A glutamate on one of the target's helices stood out at this site, a charged side chain beside a run of alanines, a leucine and a proline. Nearby lay a glycine-rich loop leading into a strand. The target was the quinol monooxygenase YgiN from Micrococcales, and the binder was a nanobody. Every interface here was a computed model, and every effect on binding was predicted from those models rather than measured.

The target's sequence was: MTVALYAEFTATPGNLERVRTLIDEFAGVVRAEPGNIRFDAHSVEAHPASIFVYELYRDPAAFEAHLAAPAGAVFNRALTDLVEGGGSTLTMLAPVSISL

The starting nanobody, numbered sequentially rather than by an antibody scheme, was: QVQLQESGGGLVQPGGSLRLSCAASGGTFSKAVMSWVRQAPGEGREWVSSISASGSAIFYADSVKGRFTIARDNVKNTLYLLMDSLKSDDTAVYYCAKQYLDEGSRLKLHWGQGTQVTVSS

The predicted pose of the binder on its target:
């Protein structure tokens, strides 16, 4: 069955544009993964430094491969110095009402 | 208590081989993505290799492809890096990293303390 989650991270002062660039570049790589269905990054309108990413993968093996893929390691390392807490938080989602 | 402990580093001649180990404690090893990351003197950390929780997906940095082999033993909770054809450029502290989803569906990342690999030229 599909795997859905969202990721959150908040750029520290002065780093928002770098963080936006990093997530845009990473999103392109993730969307090229065979098992990625969605990778949609947004900023929170009331708090523009806070980024929210909705992600969808075709099955658990696709998500496992995503987590192991090298582009993710590069992205996460780059985020370490640019966001509060040194990384992102992932929250796994269960379906309640979905169109897929 | 120690959650990740690397071993197997040392001094080796160019062209030589080493096997690094990373012993995990505290459970969750079999559910974690495991990685090797290295840091050469005066440089940032460089990702080396990753292996998925089941071992079904394996990735290498271009700089080590064909020379290094990542493996895991989910019974012994141990991660390995087999390094062949070592070069002076491989001189670094090698860290293992563990990434897993906890019971609250939150992603956790843990690092080891590192083991020194020195390739004498």
């Amino acid at each position: 069955m599909t795997v859905a989650l969202y990721a959150e991270f908040t750029a520290t002062p002065g780093n928002l544009e770098r963080v936006r660039t990093l997530i845009d570049e990473f999103a392109g790589v993730v969307r090229a993964e065979p098992g990625n269905i969605r990778f949609d990054a947004h900023s929170v309108e009331a708090h523009p430094a806070s980024i929210f990413v909705y992600e969808l993968y075709r099955d658990p093996a696709a998500f496992e491969a995503h987590l192991a893929a090298p582009a993710g390691a590069v992205f996460n390392r780059a985020l370490t110095d640019l966001v509060e807490g040194g990384g992102s938080t992932l929250t796994m989602l269960a379906p309640v009402s979905i169109s897929l | 208590q120690v959650q990740l402990q690397e071993s197997g580093g040392g001094l080796v001649q160019p062209g030589g081989s080493l096997r690094l180990s990373c012993a995990a404690s505290g459970g969750t090893f079999s559910k974690a993505v495991m990685s090797w990351v290295r840091q050469a003197p005066g440089e940032g950390r460089e990702w080396v290799s990753s292996i998925s929780a089941s071992g079904s997906a394996i990735f290498y940095a271009d700089s080590v492809k064909g020379r290094f082999t990542i493996a895991r033993d989910n019974v012994k909770n141990t991660l390995y890096l087999l390094m062949d054809s070592l070069k002076s450029d491989d001189t670094a502290v090698y860290y293992c990293a563990k990434q897993y989803l906890d019971e609250g569906s939150r992603l956790k990342l843990h690092w080891g303390q590192g083991t020194q690999v020195t390739v004498s030229s």

At the outset, the nanobody's CDR1 and CDR2 loops, with framework residue Trp47, covered the target's mostly helical stretch from Glu64 to Ala73. CDR3 lay against the target's Thr89, Leu90 and Met92. Each trial made one change to the incumbent, the best design up to that point.

The first trial was Lys108Arg, in CDR3, where the lysine had no lasting contact with the target. The variant came out far ahead in the prediction and became the incumbent. The arginine hydrogen-bonded to the backbone of target Gly85. Elsewhere, binder Gln99 gained a hydrogen bond to target Asn76, and binder Arg106 to the backbone of target Glu84, although binder Arg45 drew near the like-charged target Arg77. Arginine's broad guanidinium group probably suited the exposed carbonyls of the glycine-rich loop and helped settle CDR3.

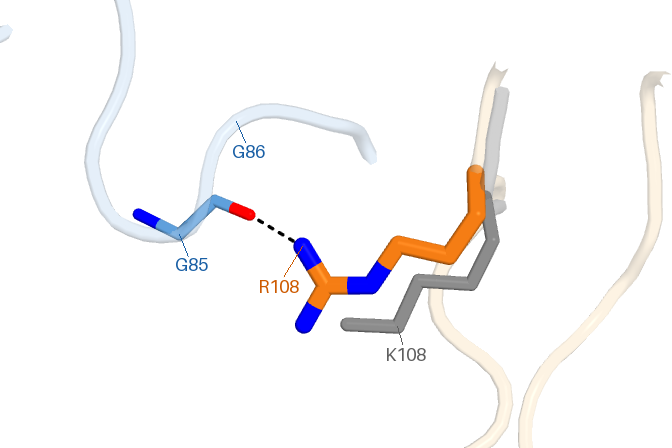
Lys108Arg beside target Gly85 and Gly86, with the old binder laid onto the new pose, the old side chain gray, the new one orange and the target's residues blue. The close-ups each come from a single predicted structure, whose polar contacts are dashed; the text counts only contacts that most of the models share.

Next came Ser105Leu, at a CDR3 serine whose backbone hydrogen-bonded to that of Leu90 in the target's strand. This design was expected to be a much weaker binder, and the serine stayed. No reliable pose emerged, so it was only a guess that a bulky, branched side chain hindered the backbone pairing.

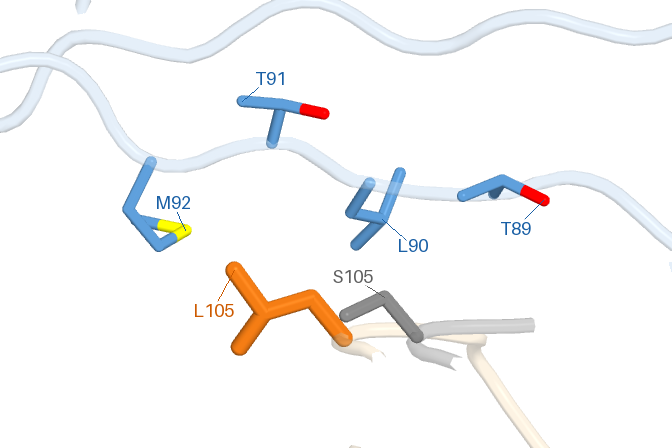
Ser105Leu, shown with target Thr89, Leu90, Thr91 and Met92.

In CDR2, Ser52Lys replaced a serine that rested against target Glu64 and hydrogen-bonded to it. The prediction put the variant far behind, with no convincing placement on the target. Lysine offered a complementary charge, but it may have been too long for a spot where a short hydroxyl already reached the glutamate.

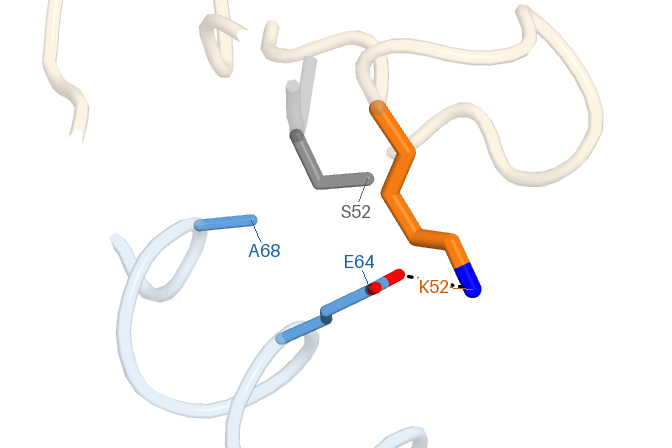
Ser52Lys, with target Glu64 and Ala68.

Arg106Gln altered a CDR3 arginine that lay against target Gly85 and Gly87 and hydrogen-bonded to the backbone of Glu84 and Gly87. It came out behind in the prediction, so the arginine remained. The glutamine bonded instead to target Thr89 and the backbone of Ser88. Binder Arg108 lost its bond to target Gly85, and binder Arg45 and Trp111 parted from target Arg77. The new bonds apparently did not repay the loss of arginine's reach along the loop.

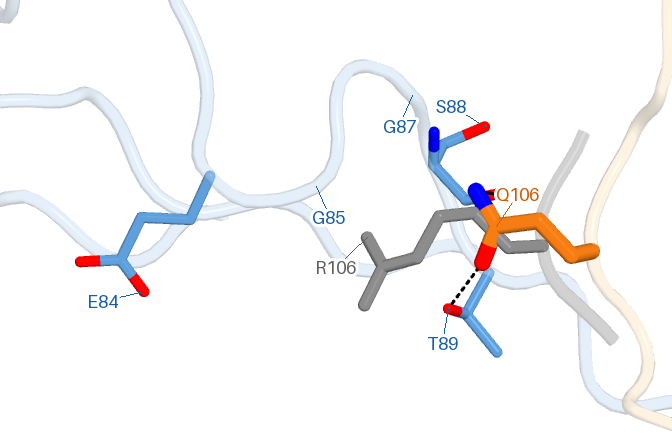
Arg106Gln among target Glu84, Gly85, Gly87, Ser88 and Thr89.

Ser105Thr added a methyl group to the serine that paired, backbone to backbone, with target Leu90. The result was expected to be a far weaker binder than the incumbent. That pairing survived, but the pose shifted, and hydrogen bonds disappeared from binder Ser56 to target Glu64, Gln99 to Asn76, and Arg106 to Glu84. A branch so near the backbone may have nudged the whole nanobody out of position.

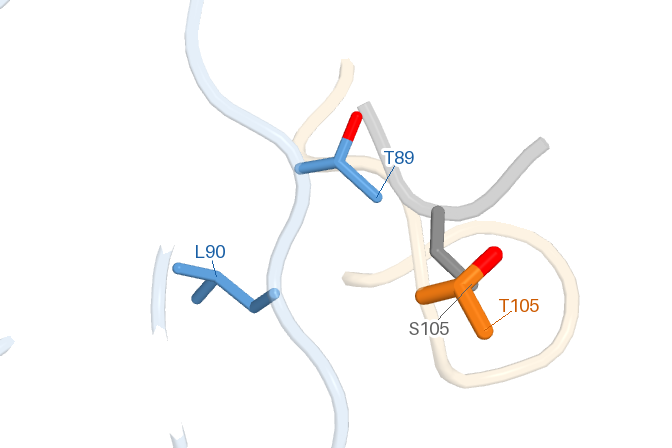
Ser105Thr next to target Thr89 and Leu90.

Ser54Asp changed a CDR2 serine that hydrogen-bonded to target Glu64 through both backbone and side chain. This variant fell far behind in the prediction and yielded no trustworthy pose. The likely cause was repulsion, since a hydrogen-bond donor had become a negative charge beside a carboxylate.

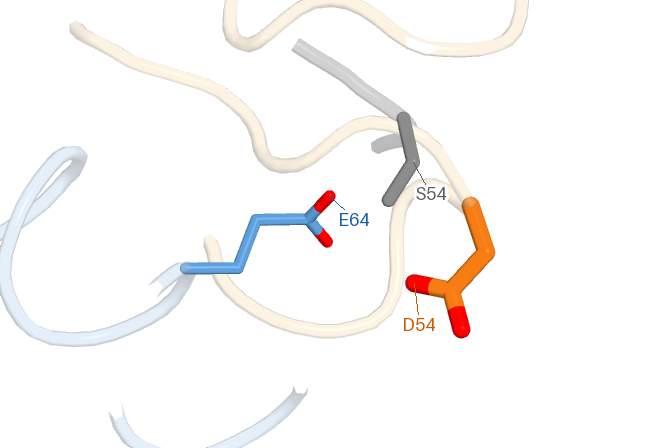
Ser54Asp and the target's Glu64.

Further along CDR2, Ala57Gly took the methyl group from an alanine that sat against target Ala65. A much weaker binder was predicted, and the incumbent stood. The modelled arrangement was too uncertain to read, but glycine may have both removed a small nonpolar contact and loosened the loop.

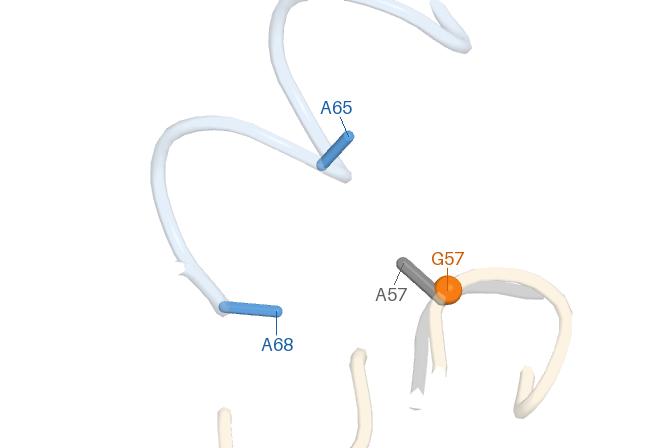
Ala57Gly, shown with target Ala65 and Ala68.

The next trial, Leu107Thr, concerned a CDR3 leucine whose backbone hydrogen-bonded to that of target Ser88. It came out far behind in the prediction. The threonine only grazed target Ser88 and Leu90. Binder Ser105 gained a hydrogen bond to the backbone of target Leu90, but binder Gln99 and Arg106 lost theirs to target Asn76 and Glu84. A small, polar side chain probably filled this space too poorly to keep CDR3 seated.

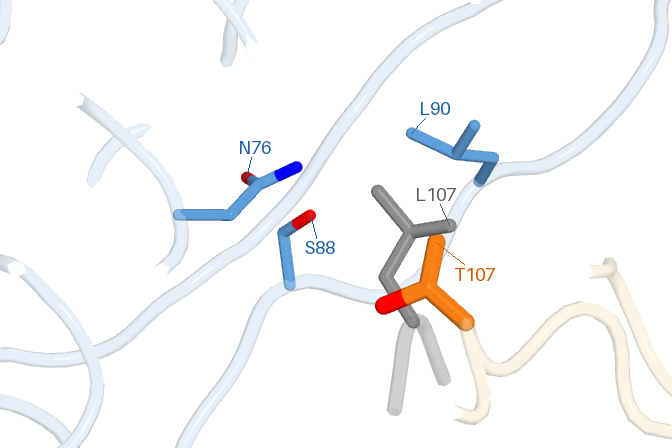
Leu107Thr with target Asn76, Ser88 and Leu90.

Leu109Gln, also in CDR3, replaced a leucine that merely brushed target Arg77. This variant was expected to be a stronger binder and took over as incumbent, carrying Arg108 with it. The glutamine made only glancing contact with target Ala73, Asn76 and Arg77, so the contacts did not explain the gain. An amide may simply have suited this partly polar surface better.

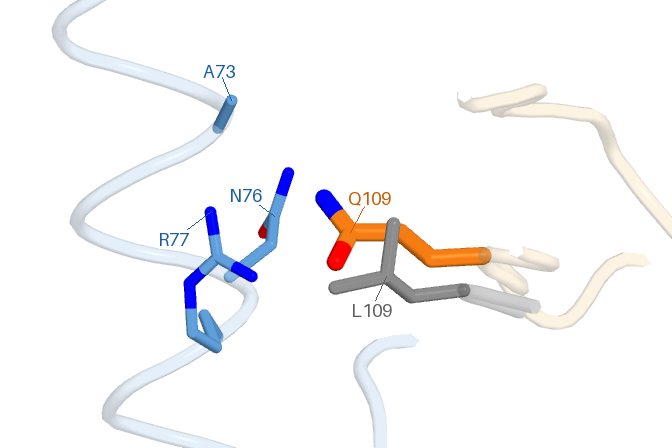
Leu109Gln near target Ala73, Asn76 and Arg77.

Back in CDR2, Ala53Arg changed an alanine that had only faint contact with target Glu64. The prediction placed it far behind the new incumbent. The arginine formed a salt bridge and a backbone hydrogen bond with Glu64, and binder Ser50 gained a bond to the backbone of target Ala68. However, binder Ser52 and Ser54 lost their hydrogen bonds to the glutamate. The salt bridge seemed a poor trade for the serine network it displaced.

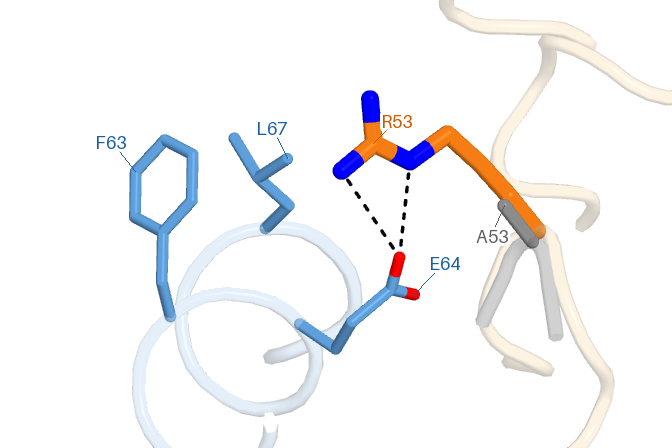
Ala53Arg alongside target Phe63, Glu64 and Leu67.

Leu107Glu was tried on the leucine that now leaned on target Leu90 as well as pairing with the backbone of Ser88. The design was expected to be a far weaker binder, and it had no well-defined pose. Placing a carboxylate against a nonpolar surface would plausibly have cost it water without supplying a countercharge.

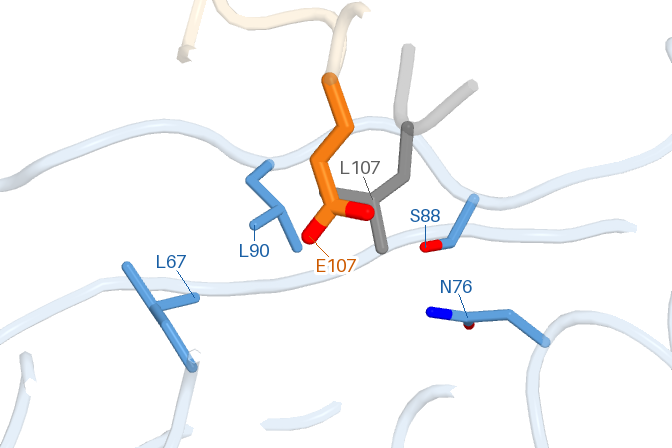
Leu107Glu among target Leu67, Asn76, Ser88 and Leu90.

Ser105Arg returned to the serine whose backbone paired with target Leu90. It came out behind in the prediction and was not kept. Yet the arginine preserved the pairing, lay against target Leu90 and Thr91, and added hydrogen bonds to both, so the contacts left the loss unexplained. With leucine and threonine also behind, the simplest inference was that this position preferred a small, unbranched side chain.

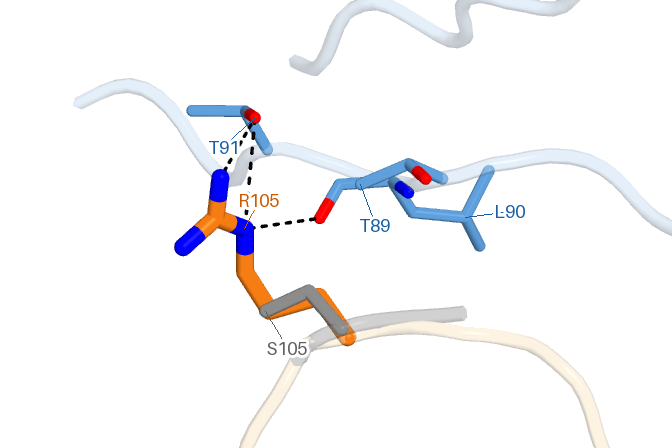
Ser105Arg beside target Thr89, Leu90 and Thr91.

In CDR1, Val33Leu lengthened a side chain that rested on target Leu67 and Ala68. The expectation was a much weaker binder, so the valine stayed. No dependable pose was found. Both residues being nonpolar, shape was the likelier cause, with perhaps too little room against the helix for leucine.

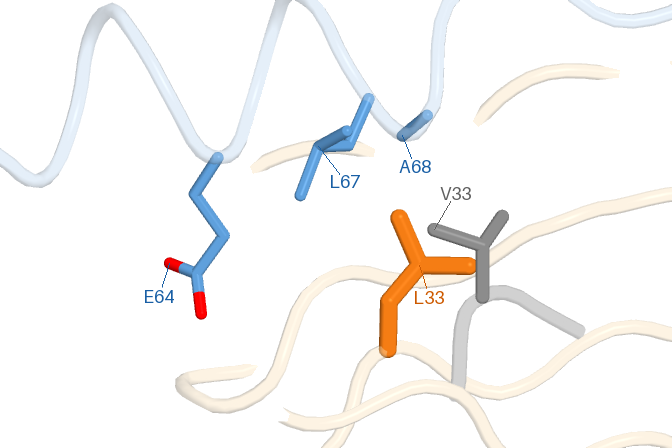
Val33Leu with target Glu64, Leu67 and Ala68.

Ser52His put a ring in place of the serine that touched and hydrogen-bonded to target Glu64. It finished far behind in the prediction, with its placement unresolved. Histidine, like lysine, could in principle have donated a hydrogen bond, so the two results together pointed to size as the obstacle.

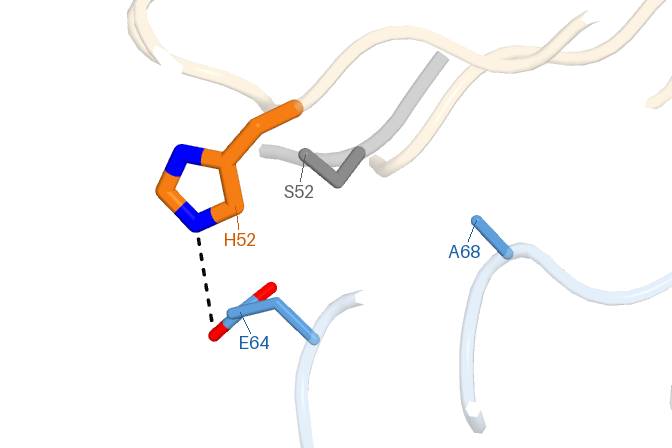
Ser52His, shown with target Glu64 and Ala68.

Then came Leu107Trp, at the leucine that contacted target Leu90 and paired with the backbone of Ser88. This variant came out ahead in the prediction and became the incumbent. The tryptophan kept the backbone bond and lay against target Leu67 and Asn76, while binder Gln99 lost its hydrogen bonds to those same residues. Taken with threonine and glutamate, this suggested a space that rewarded nonpolar bulk, with the indole reaching across to the helical part of the site.

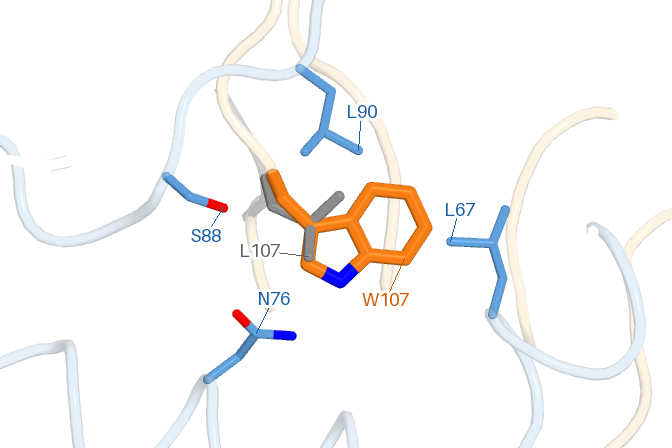
Leu107Trp among target Leu67, Asn76, Ser88 and Leu90.

Trp107Gln exchanged that tryptophan, with its contacts to target Leu67, Asn76 and Ser88, for an amide. The design was expected to be a much weaker binder, and the tryptophan was retained. Glutamine kept the backbone bond to target Ser88, touched Leu90 and hydrogen-bonded to Asn76. A polar bond was apparently no substitute for a broad nonpolar surface.

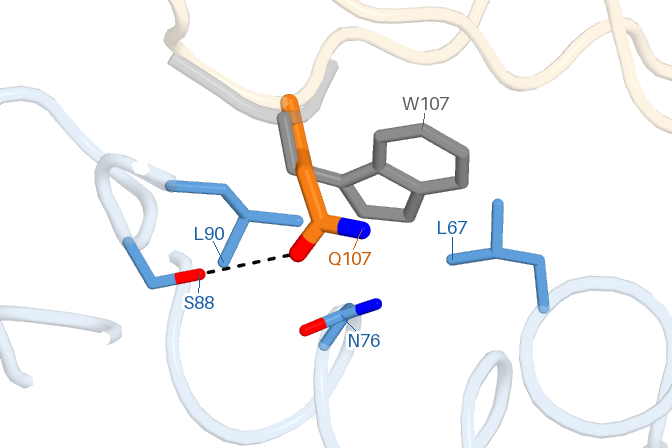
Trp107Gln with target Leu67, Asn76, Ser88 and Leu90.

Phe59Leu changed a CDR2 ring that spread over target Ala65, Ala68, Ala69 and Pro70. It came out about level in the prediction, and the incumbent kept its place. The leucine touched only Ala68, but binder Ser50 now pressed against that residue and hydrogen-bonded to its backbone, and binder Gln109 settled against target Arg77. These gains may have offset the smaller footprint.

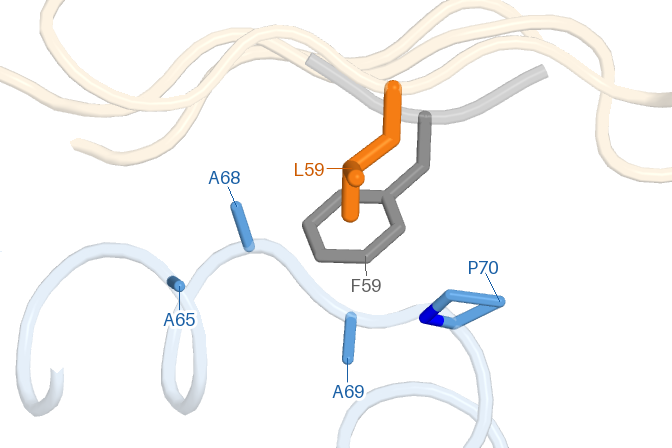
Phe59Leu beside target Ala65, Ala68, Ala69 and Pro70.

The best design overall therefore carried Lys108Arg, Leu109Gln and Leu107Trp. It was expected to be a far stronger binder than the starting nanobody, and its interface was modelled with confidence.

Its sequence was: QVQLQESGGGLVQPGGSLRLSCAASGGTFSKAVMSWVRQAPGEGREWVSSISASGSAIFYADSVKGRFTIARDNVKNTLYLLMDSLKSDDTAVYYCAKQYLDEGSRWRQHWGQGTQVTVSS

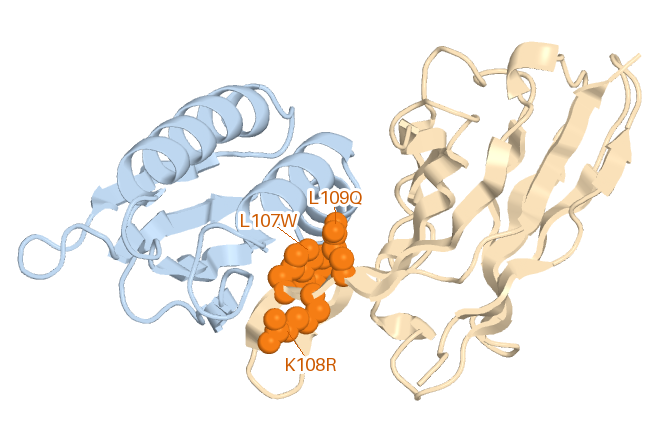
The whole final complex, with the target pale blue, the binder pale orange and the side chains that differed from the start as orange spheres.

So what did this target want from a binder? On the helical side, the predictions favored small hydrogen-bond donors around target Glu64, supplied by binder Ser52, Ser54 and Ser56. Beside them, they favored compact nonpolar residues, Val33 and Ala57, against target Leu67, Ala68 and Ala65. Binder Trp47 and Phe59 covered the area around target Pro70, though leucine served about as well at position 59.

Along the target's loop and strand, the predictions favored backbone pairing by CDR3, with a small serine at binder position 105 and a large nonpolar residue at 107, where tryptophan was the best of those tried. They also favored arginines at 106 and 108 to reach the backbone of the glycine-rich loop, and glutamine over leucine at 109. They ran against bulk or negative charge next to target Glu64, even bulk that brought a salt bridge. In the binder they also disfavored larger side chains at 33 and 105, glycine at 57, and polar or charged residues at 107.